# Fitting an antibody to a histidine kinase-like ATPase domain

A helical surface that mixes hydrophobic side chains, charged groups and exposed backbone poses a chemical problem: a binder must cover the nonpolar parts while replacing the hydrogen bonds that polar groups lose when water leaves. Here that surface belongs to a histidine kinase-like ATPase domain protein from Pseudomonadota, and the binder is an antibody Fv. All structures and effects on binding are predictions, not measurements.

Target: MIRRNFNPHSCDLDENGPESIHRAVALVQLFCTTNMLPPQQRAKLAILAEEAVTNLYDHGEVRPGFSGTLTLRGSSDAVTICLCDSGQPFDPRMESDSDSEAEMPNAERGGGAGLALIRAWADIIDYRSEDGVNRLEMKLRD

Starting Fv: VH: QITLKESGPTLVKPTQTLTLTCTFSGFSLSTDGIHVSWIRQPPGKALEWLALITSSGFKVNNPSLKSRLTVTKDTSKNQVVLTMTNMDPVDTATYYCARSESGFAFDYWGQGTLVTVSS VL: DIQMTQSPSSLSTSVGDRVTITCRASQGISDELAWYQQKPGKAPKLLIYEASSLYSGVASRFSGSGSGTDFTFTISSLQPEDVATYFCQQTETFPSTFGQGTKLEIK

Structure prediction before any mutation:
């Protein structure tokens, strides 16, 4: 099979969470159209990106001056998602087995469960937090 | 108390368009990480997932039905609407709306509404 | 699409017995599997997600195990209120798909 490198796509994330999440989903759709990703992979990537960005706003202590970048890149072999932000550090690889099994029916739980989907649909390649900047790199499974 | 309720016609003629509404109470559709799906169950058969809409409005349709399905969300009315075109007797089923939170296991379901397609 | 095959299709057993139902996926789904209970005329009720995680408020006699393609659902001691149809759902990819169900009855 011939490996094809994808054109990278990026968007800015700011203190307006809902607008930033919409930009992220729109970015995924453009990336997938440009690079002709298979339909199942496109749906998983879009939802994964939505959940990952939502998690930033639910856990990241967003304030005026918050900034971040979502970058999508890779090749036909592997799609990667890079998230950079100025929020509170939170490594998604930190184990909290059933500790975050708060009651699911409560609307307050909306963003916290995004970690389960990230772990199910992505491999975390790297997480770093230095000088007020967090960087998360993930690879979409299959 | 969280509840979902389907509403719409119970009898549809072949070729007509079905429109079903799911109305939510006990939580807001604007809550991040809450996703809504439509699922149907033909009498005596397995459940079939039809479509979903995410908290941000992203939509995924079952590929086998994608040209027939439209899902929309009205956050101000706390409603999700399914439209399904060109109904056929094989589409006779109980139609459910269901929610999921970060994933696609459905923790709350509507009671379901039986839609019969016959001439 | 990923096909989900349940076994058995029906089961009749006694109160207090251990019940085992299996679900097989046509390809690997990791632990992305949920189990539901459905009583006649009612909507499904989520029991287990991620193959083995018990949903909040569900009785501890219900359990699940497995990964990959082979999954097991167990009721450790059958109660009269457990008469229902049970089915699995893969949550790994789209379209999400369901097993055909296992009808559980008491002798």
């Amino acid at each position: 099979m011939i490996r094809r490198n994808f054109n990278p796509h990026s968007c800015d994330l700011d203190e307006n969470g809902p607008e930033s999440i919409h930009r992220a989903v729109a970015l995924v759709q453009l990336f997938c159209t440009t690079n002709m990703l298979p339909p199942q992979q496109r749906a998983k990537l879009a939802i994964l990106a939505e959940e990952a960005v939502t998690n930033l706003y639910d856990h990241g202590e967003v304030r005026p001056g918050f900034s971040g970048t979502l970058t999508l890149r890779g090749s036909s072999d592997a799609v990667t998602i890079c998230l950079c932000d100025s929020g509170q550090p939170f490594d998604p690889r930190m184990e909290s087995d059933s500790d975050s099994e708060a009651e699911m029916p409560n609307a307050e739980r909306g963003g916290g469960a995004g970690l389960a989907l990230i772990r199910a649909w992505a491999d975390i390649i790297d997480y770093r937090s230095e000088d007020g900047v967090n960087r998360l790199e993930m690879k979409l499974r299959d | 108390q969280i509840t979902l309720k389907e509403s719409g016609p119970t009898l549809v003629k072949p070729t007509q368009t079905l429109t079903l509404t799911c109305t939510f109470s006990g939580f807001s559709l604007s809550t991040d990480g809450i996703h809504v799906s439509w699922i149907r169950q033909p009498p005596g058969k397995a459940l079939e997932w039809l479509a979903l809409i995410t908290s941000s409005g992203f939509k995924v349709n079952n590929p086998s039905l994608k040209s027939r399905l439209t899902v929309t969300k009205d956050t101000s009315k706390n409603q999700v609407v399914l439209t399904m075109t060109n109904m056929d007797p094989v589409d006779t089923a109980t139609y459910y709306c269901a929610r999921s939170e970060s994933g696609f296991a459905f923790d709350y379901w509507g009671q379901g509404t039986l839609v019969t397609v016959s001439s | 699409d990923i096909q989900m095959t349940q076994s058995p299709s029906s089961l009749s057993t006694s109160v207090g017995d251990r019940v085992t139902i299996t679900c097989r996926a046509s390809q690997g789904i990791s632990d992305e599997l949920a189990w539901y209970q459905q009583k006649p005329g009612k909507a499904p009720k989520l029991l287990i997600y991620e193959a083995s995680s018990l949903y909040s408020g569900v009785a501890s006699r219900f359990s699940g195990s497995g990964s990959g393609t082979d999954f097991t659902f167990t009721i450790s001691s059958l109660q009269p209120e457990d008469v229902a149809t049970y089915f699995c759902q893969q949550t790994e990819t789209f379209p999400s798909t369901f097993g055909q169900g296992t009808k559980l009855e008491i002798k």

Antibody residues are marked HC (heavy chain) or LC (light chain) and numbered sequentially along each chain. Each mutant is made from, and compared with, the best design so far, called the template.

## The light chain beside target Trp121

LC F94Y is predicted to bind far worse. LC Phe94, in CDR-L3, lies against target Ala43, Lys44, Ile47 and Trp121 and makes a backbone hydrogen bond to target Gln40. The mutant cannot be placed reliably, so it is only an inference that this largely nonpolar spot poorly accommodates an added hydroxyl.

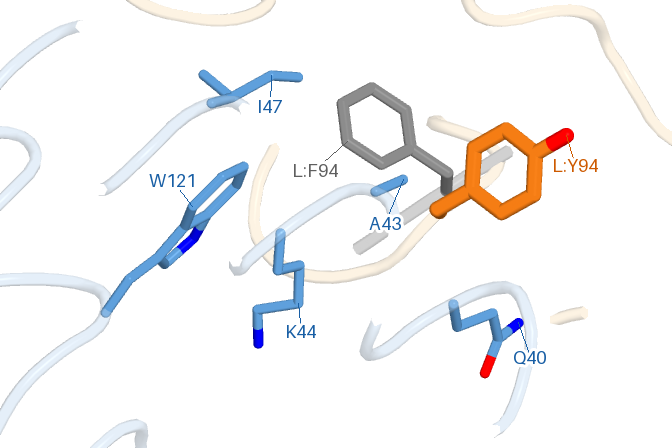
LC F94Y on the template's pose near target Gln40, Lys44, Ile47 and Trp121, with the old side chain gray, the new one orange and target residues blue. Only one of the repeated predictions is pictured each time, with dashes for its possible hydrogen bonds; some don't hold up in repeat predictions, and the text doesn't count them.

## The heavy-chain loops

With HC D32S, predicted affinity increases. HC Asp32, in CDR-H1, rests on target Thr54 but sits near the like charge of target Asp58. Serine only grazes both, and relief of repulsion probably outweighs the lost packing, along with HC Ser102's lost contacts to target Ala113. This mutant becomes the template.

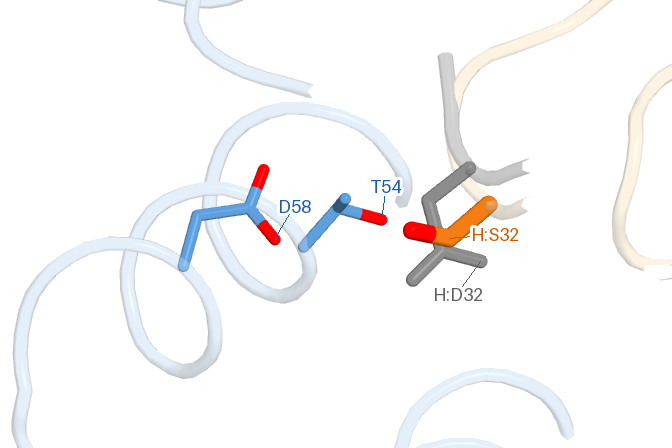
HC D32S beside target Thr54 and Asp58.

HC A105L is predicted to bind better and is carried forward. In CDR-H3, alanine has no stable target contact, and leucine merely brushes target Ala113 and Ala116. The antibody shifts, however: HC Ser32 and HC Glu101 engage target Arg109, and HC Arg99 hydrogen-bonds to the backbone of target Glu108, while LC Glu92 loses its salt bridge to target Lys44. The benefit may come from this repositioning more than from leucine's own contacts.

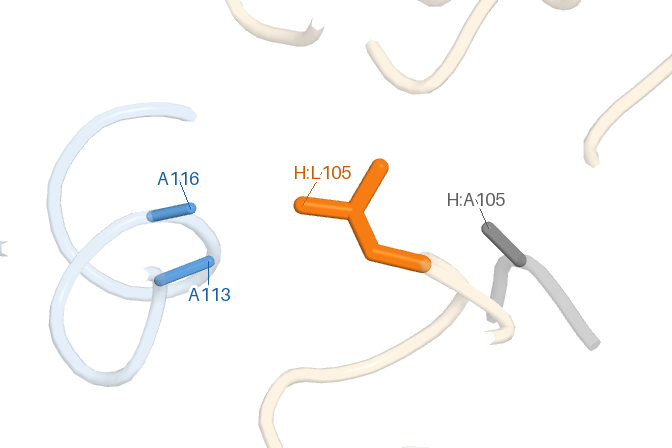
HC A105L with target Ala113 and Ala116.

For HC H35Y, predicted affinity decreases sharply. HC His35, in CDR-H1, hydrogen-bonds to target Glu51. No dependable structure emerges for the mutant complex, but the larger ring may not fit where histidine makes that bond.

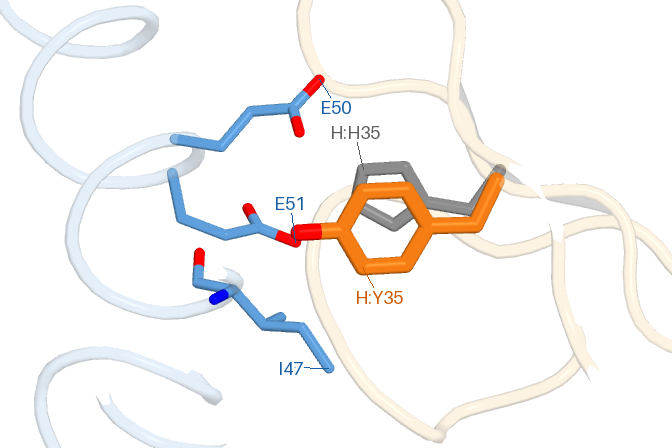
HC H35Y on the template's pose near target Ile47, Glu50 and Glu51.

HC F58I is predicted to bind much worse. HC Phe58, in CDR-H2, spans target Val25, Gln29, Ala43, Ala46 and Ile47. The mutant's placement is uncertain; plausibly a shorter, branched side chain cannot cover a patch that suits a broad, flat ring.

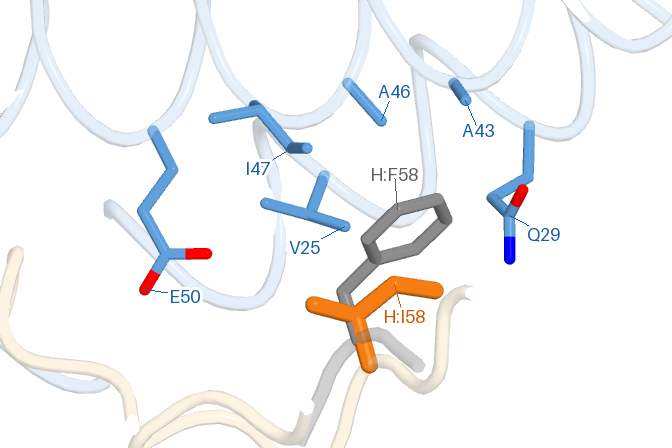
HC F58I on the template's pose among target Val25, Gln29, Ala43, Ala46 and Ile47.

## Around target Gly111 and Trp121

LC Y55N leaves predicted affinity about the same. LC Tyr55, in CDR-L2, touches target Gly111 and hydrogen-bonds to its backbone, whereas asparagine makes no lasting contact. Those interactions apparently add little net stability. The template keeps tyrosine.

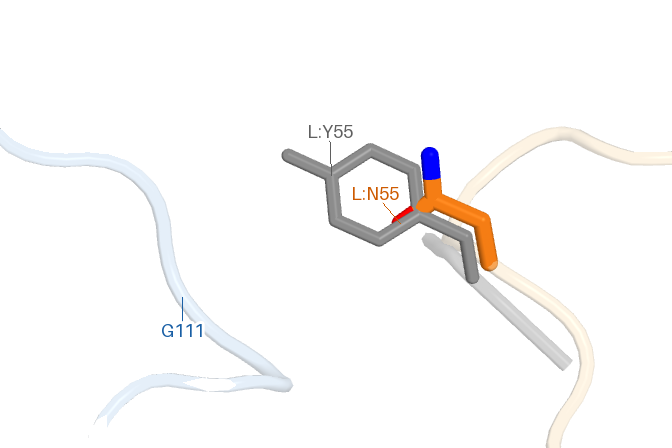
LC Y55N beside target Gly111.

HC F104I + LC F94L is predicted to bind better, and both changes enter the template. Both phenylalanines contact target Trp121, as do their replacements. LC Leu94 keeps the backbone hydrogen bond to target Gln40 but no longer packs against that residue or target Lys44. Smaller aliphatic groups may settle more easily around the tryptophan, although neither change can be credited alone.

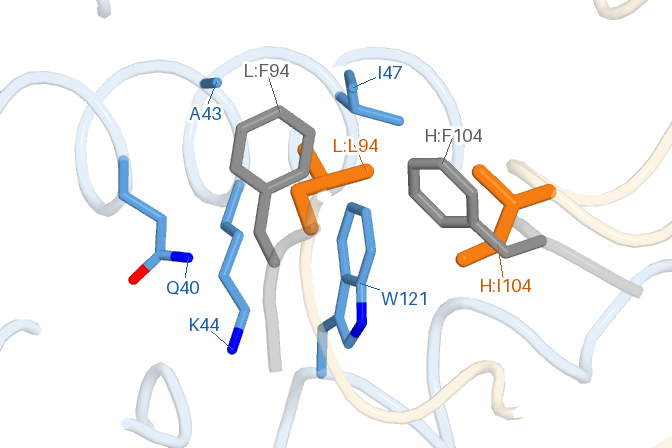
HC F104I + LC F94L with target Gln40, Lys44, Ile47 and Trp121.

## The charged face of the target helix

HC H35R greatly decreases predicted affinity. Arginine replaces histidine's hydrogen bond to target Glu51 with a salt bridge and reaches target Ile47. Yet hydrogen bonds disappear between HC Gly103 and target Glu51, HC Ser55 and target Glu50, and HC Ser102 and target Ala116. Taken with the tyrosine mutant, this suggests that a larger residue disturbs the surrounding network, even when its charge is complementary.

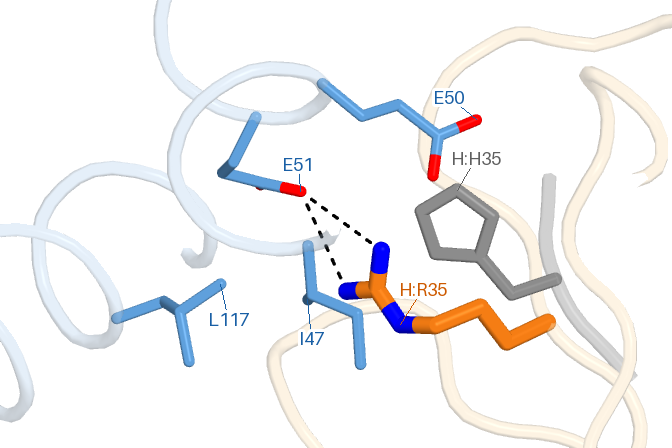
HC H35R with target Ile47, Glu50, Glu51 and Leu117.

With LC T93D, predicted binding is essentially unchanged. Threonine, in CDR-L3, makes only glancing contact with target Lys44 and Trp121; aspartate forms a salt bridge with that lysine and a hydrogen bond to target Gln40. The cost of stripping water from a carboxylate may cancel these gains, and the change is not kept.

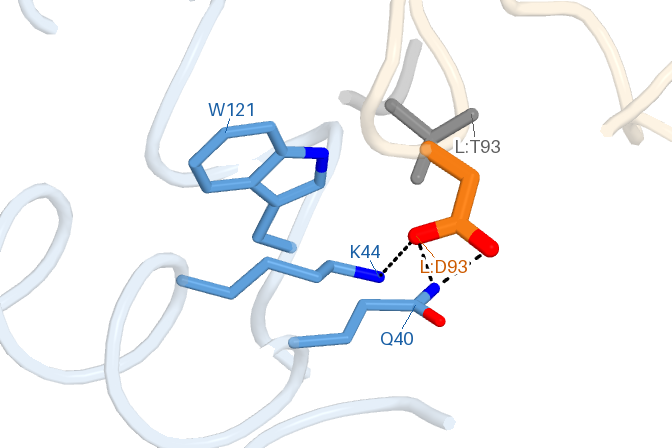
LC T93D near target Gln40, Lys44 and Trp121.

HC S56R + LC T93Q is predicted to bind far worse. HC Ser56, in CDR-H2, hydrogen-bonds to target His22 and Glu50. In the mutant the antibody moves, and arginine loses these bonds and lies near the positive charge of target Arg42. LC Gln93 reaches target Ser10, Cys11 and Asp12, while HC Phe58 leaves target Ala43 and Ile47. Disruption of CDR-H2 is a likely cause, but the two changes are not tested separately.

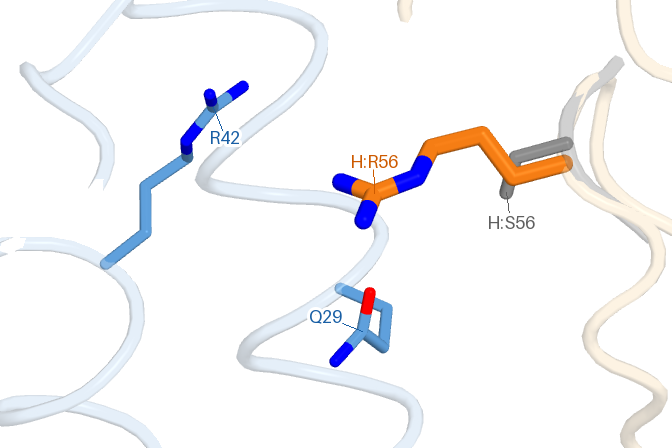
HC S56R near target Gln29 and Arg42, with the template laid onto the mutant's pose.

## CDR-H3 and the target backbone

HC E101S has little effect on predicted affinity and is not retained. In the current template, glutamate only skims target Glu51 and Gly114. Serine does likewise and also brushes target Ala113, so neither side chain seems to contribute much.

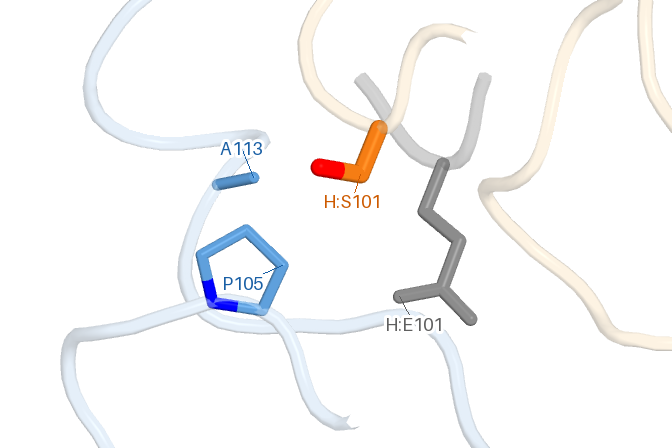
HC E101S with target Pro105 and Ala113.

Predicted affinity decreases steeply with HC I104G + LC S53N. Glycine gives up isoleucine's packing against target Trp121, and neighboring HC Ser102 and HC Gly103 lose hydrogen bonds to the target. LC Asn53, in CDR-L2, just reaches target Glu95, whereas serine has no regular partner. Lost hydrophobic contact and a looser CDR-H3 could explain the result, though the light-chain change may contribute.

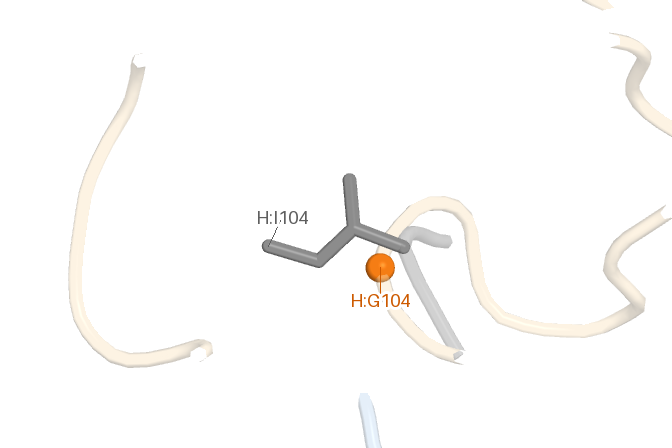
HC I104G, with the template laid onto the mutant's pose and no target residue near enough to draw.

HC S102M + LC L54P is predicted to bind worse. HC Ser102 hydrogen-bonds to the backbone of target Ala113, Ala116 and Leu117. Methionine, lacking a hydroxyl, simply rests against that first alanine. LC position 54 has no persistent target contact in either form, but proline could reshape CDR-L2, and nearby LC Tyr49 loses its packing with target Ala113 and Ala116. Either change may be responsible.

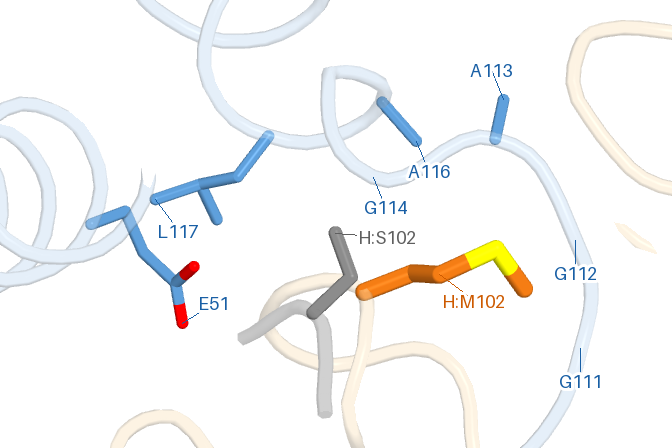
HC S102M with target Glu51, Ala113, Gly114, Ala116 and Leu117.

## The CDR-H1 rim

HC S32P is predicted to bind about as well as the template, which keeps serine. Both residues lightly touch target Ile21 and Thr54, and proline also grazes target Pro18. This fits the idea that the earlier gain here comes from removing a negative charge.

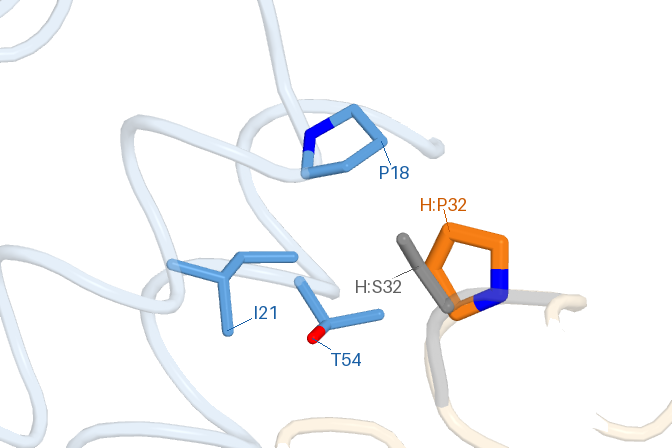
HC S32P near target Pro18, Ile21 and Thr54.

## The whole interface

The best design carries HC D32S + HC F104I + HC A105L + LC F94L. Its interface is modelled with confidence, and it is predicted to bind far better than the starting Fv.

Final Fv: VH: QITLKESGPTLVKPTQTLTLTCTFSGFSLSTSGIHVSWIRQPPGKALEWLALITSSGFKVNNPSLKSRLTVTKDTSKNQVVLTMTNMDPVDTATYYCARSESGILFDYWGQGTLVTVSS VL: DIQMTQSPSSLSTSVGDRVTITCRASQGISDELAWYQQKPGKAPKLLIYEASSLYSGVASRFSGSGSGTDFTFTISSLQPEDVATYFCQQTETLPSTFGQGTKLEIK

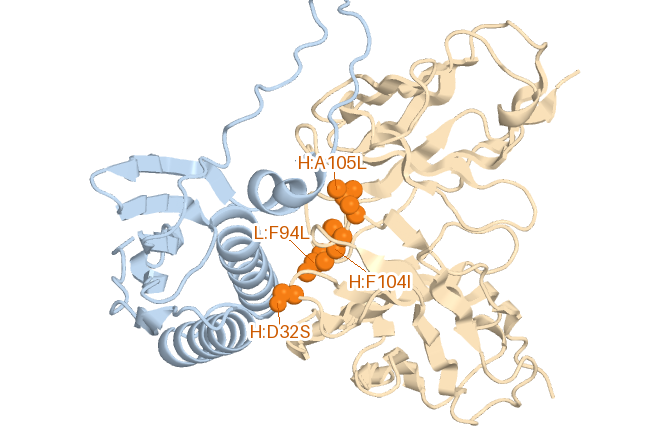
The final complex, with the target pale blue, the antibody pale orange and side chains that differ from the start as orange spheres.

The predictions favor compact hydrogen-bonding groups flanked by fitted hydrophobic ones. HC His35 and the backbone of HC Gly103 meet target Glu51; HC Thr54, Ser55 and Ser56 surround target Glu50; and HC Ser102 supplies a hydroxyl to the target backbone around Ala113 to Leu117. An aromatic ring suits HC position 58, while isoleucine at HC 104 and leucine at LC 94, taken together, suit target Trp121. Leucine is favored over alanine at HC 105, as is an uncharged residue at HC 32.

The same predictions argue against enlarging HC His35, replacing the ring of HC Phe58 or placing tyrosine at LC 94. With less certainty, because the evidence comes from paired changes, they disfavor long side chains at HC 56 and 102 and glycine at HC 104. An added salt bridge does not by itself increase predicted affinity, and is best avoided where it displaces existing hydrogen bonds.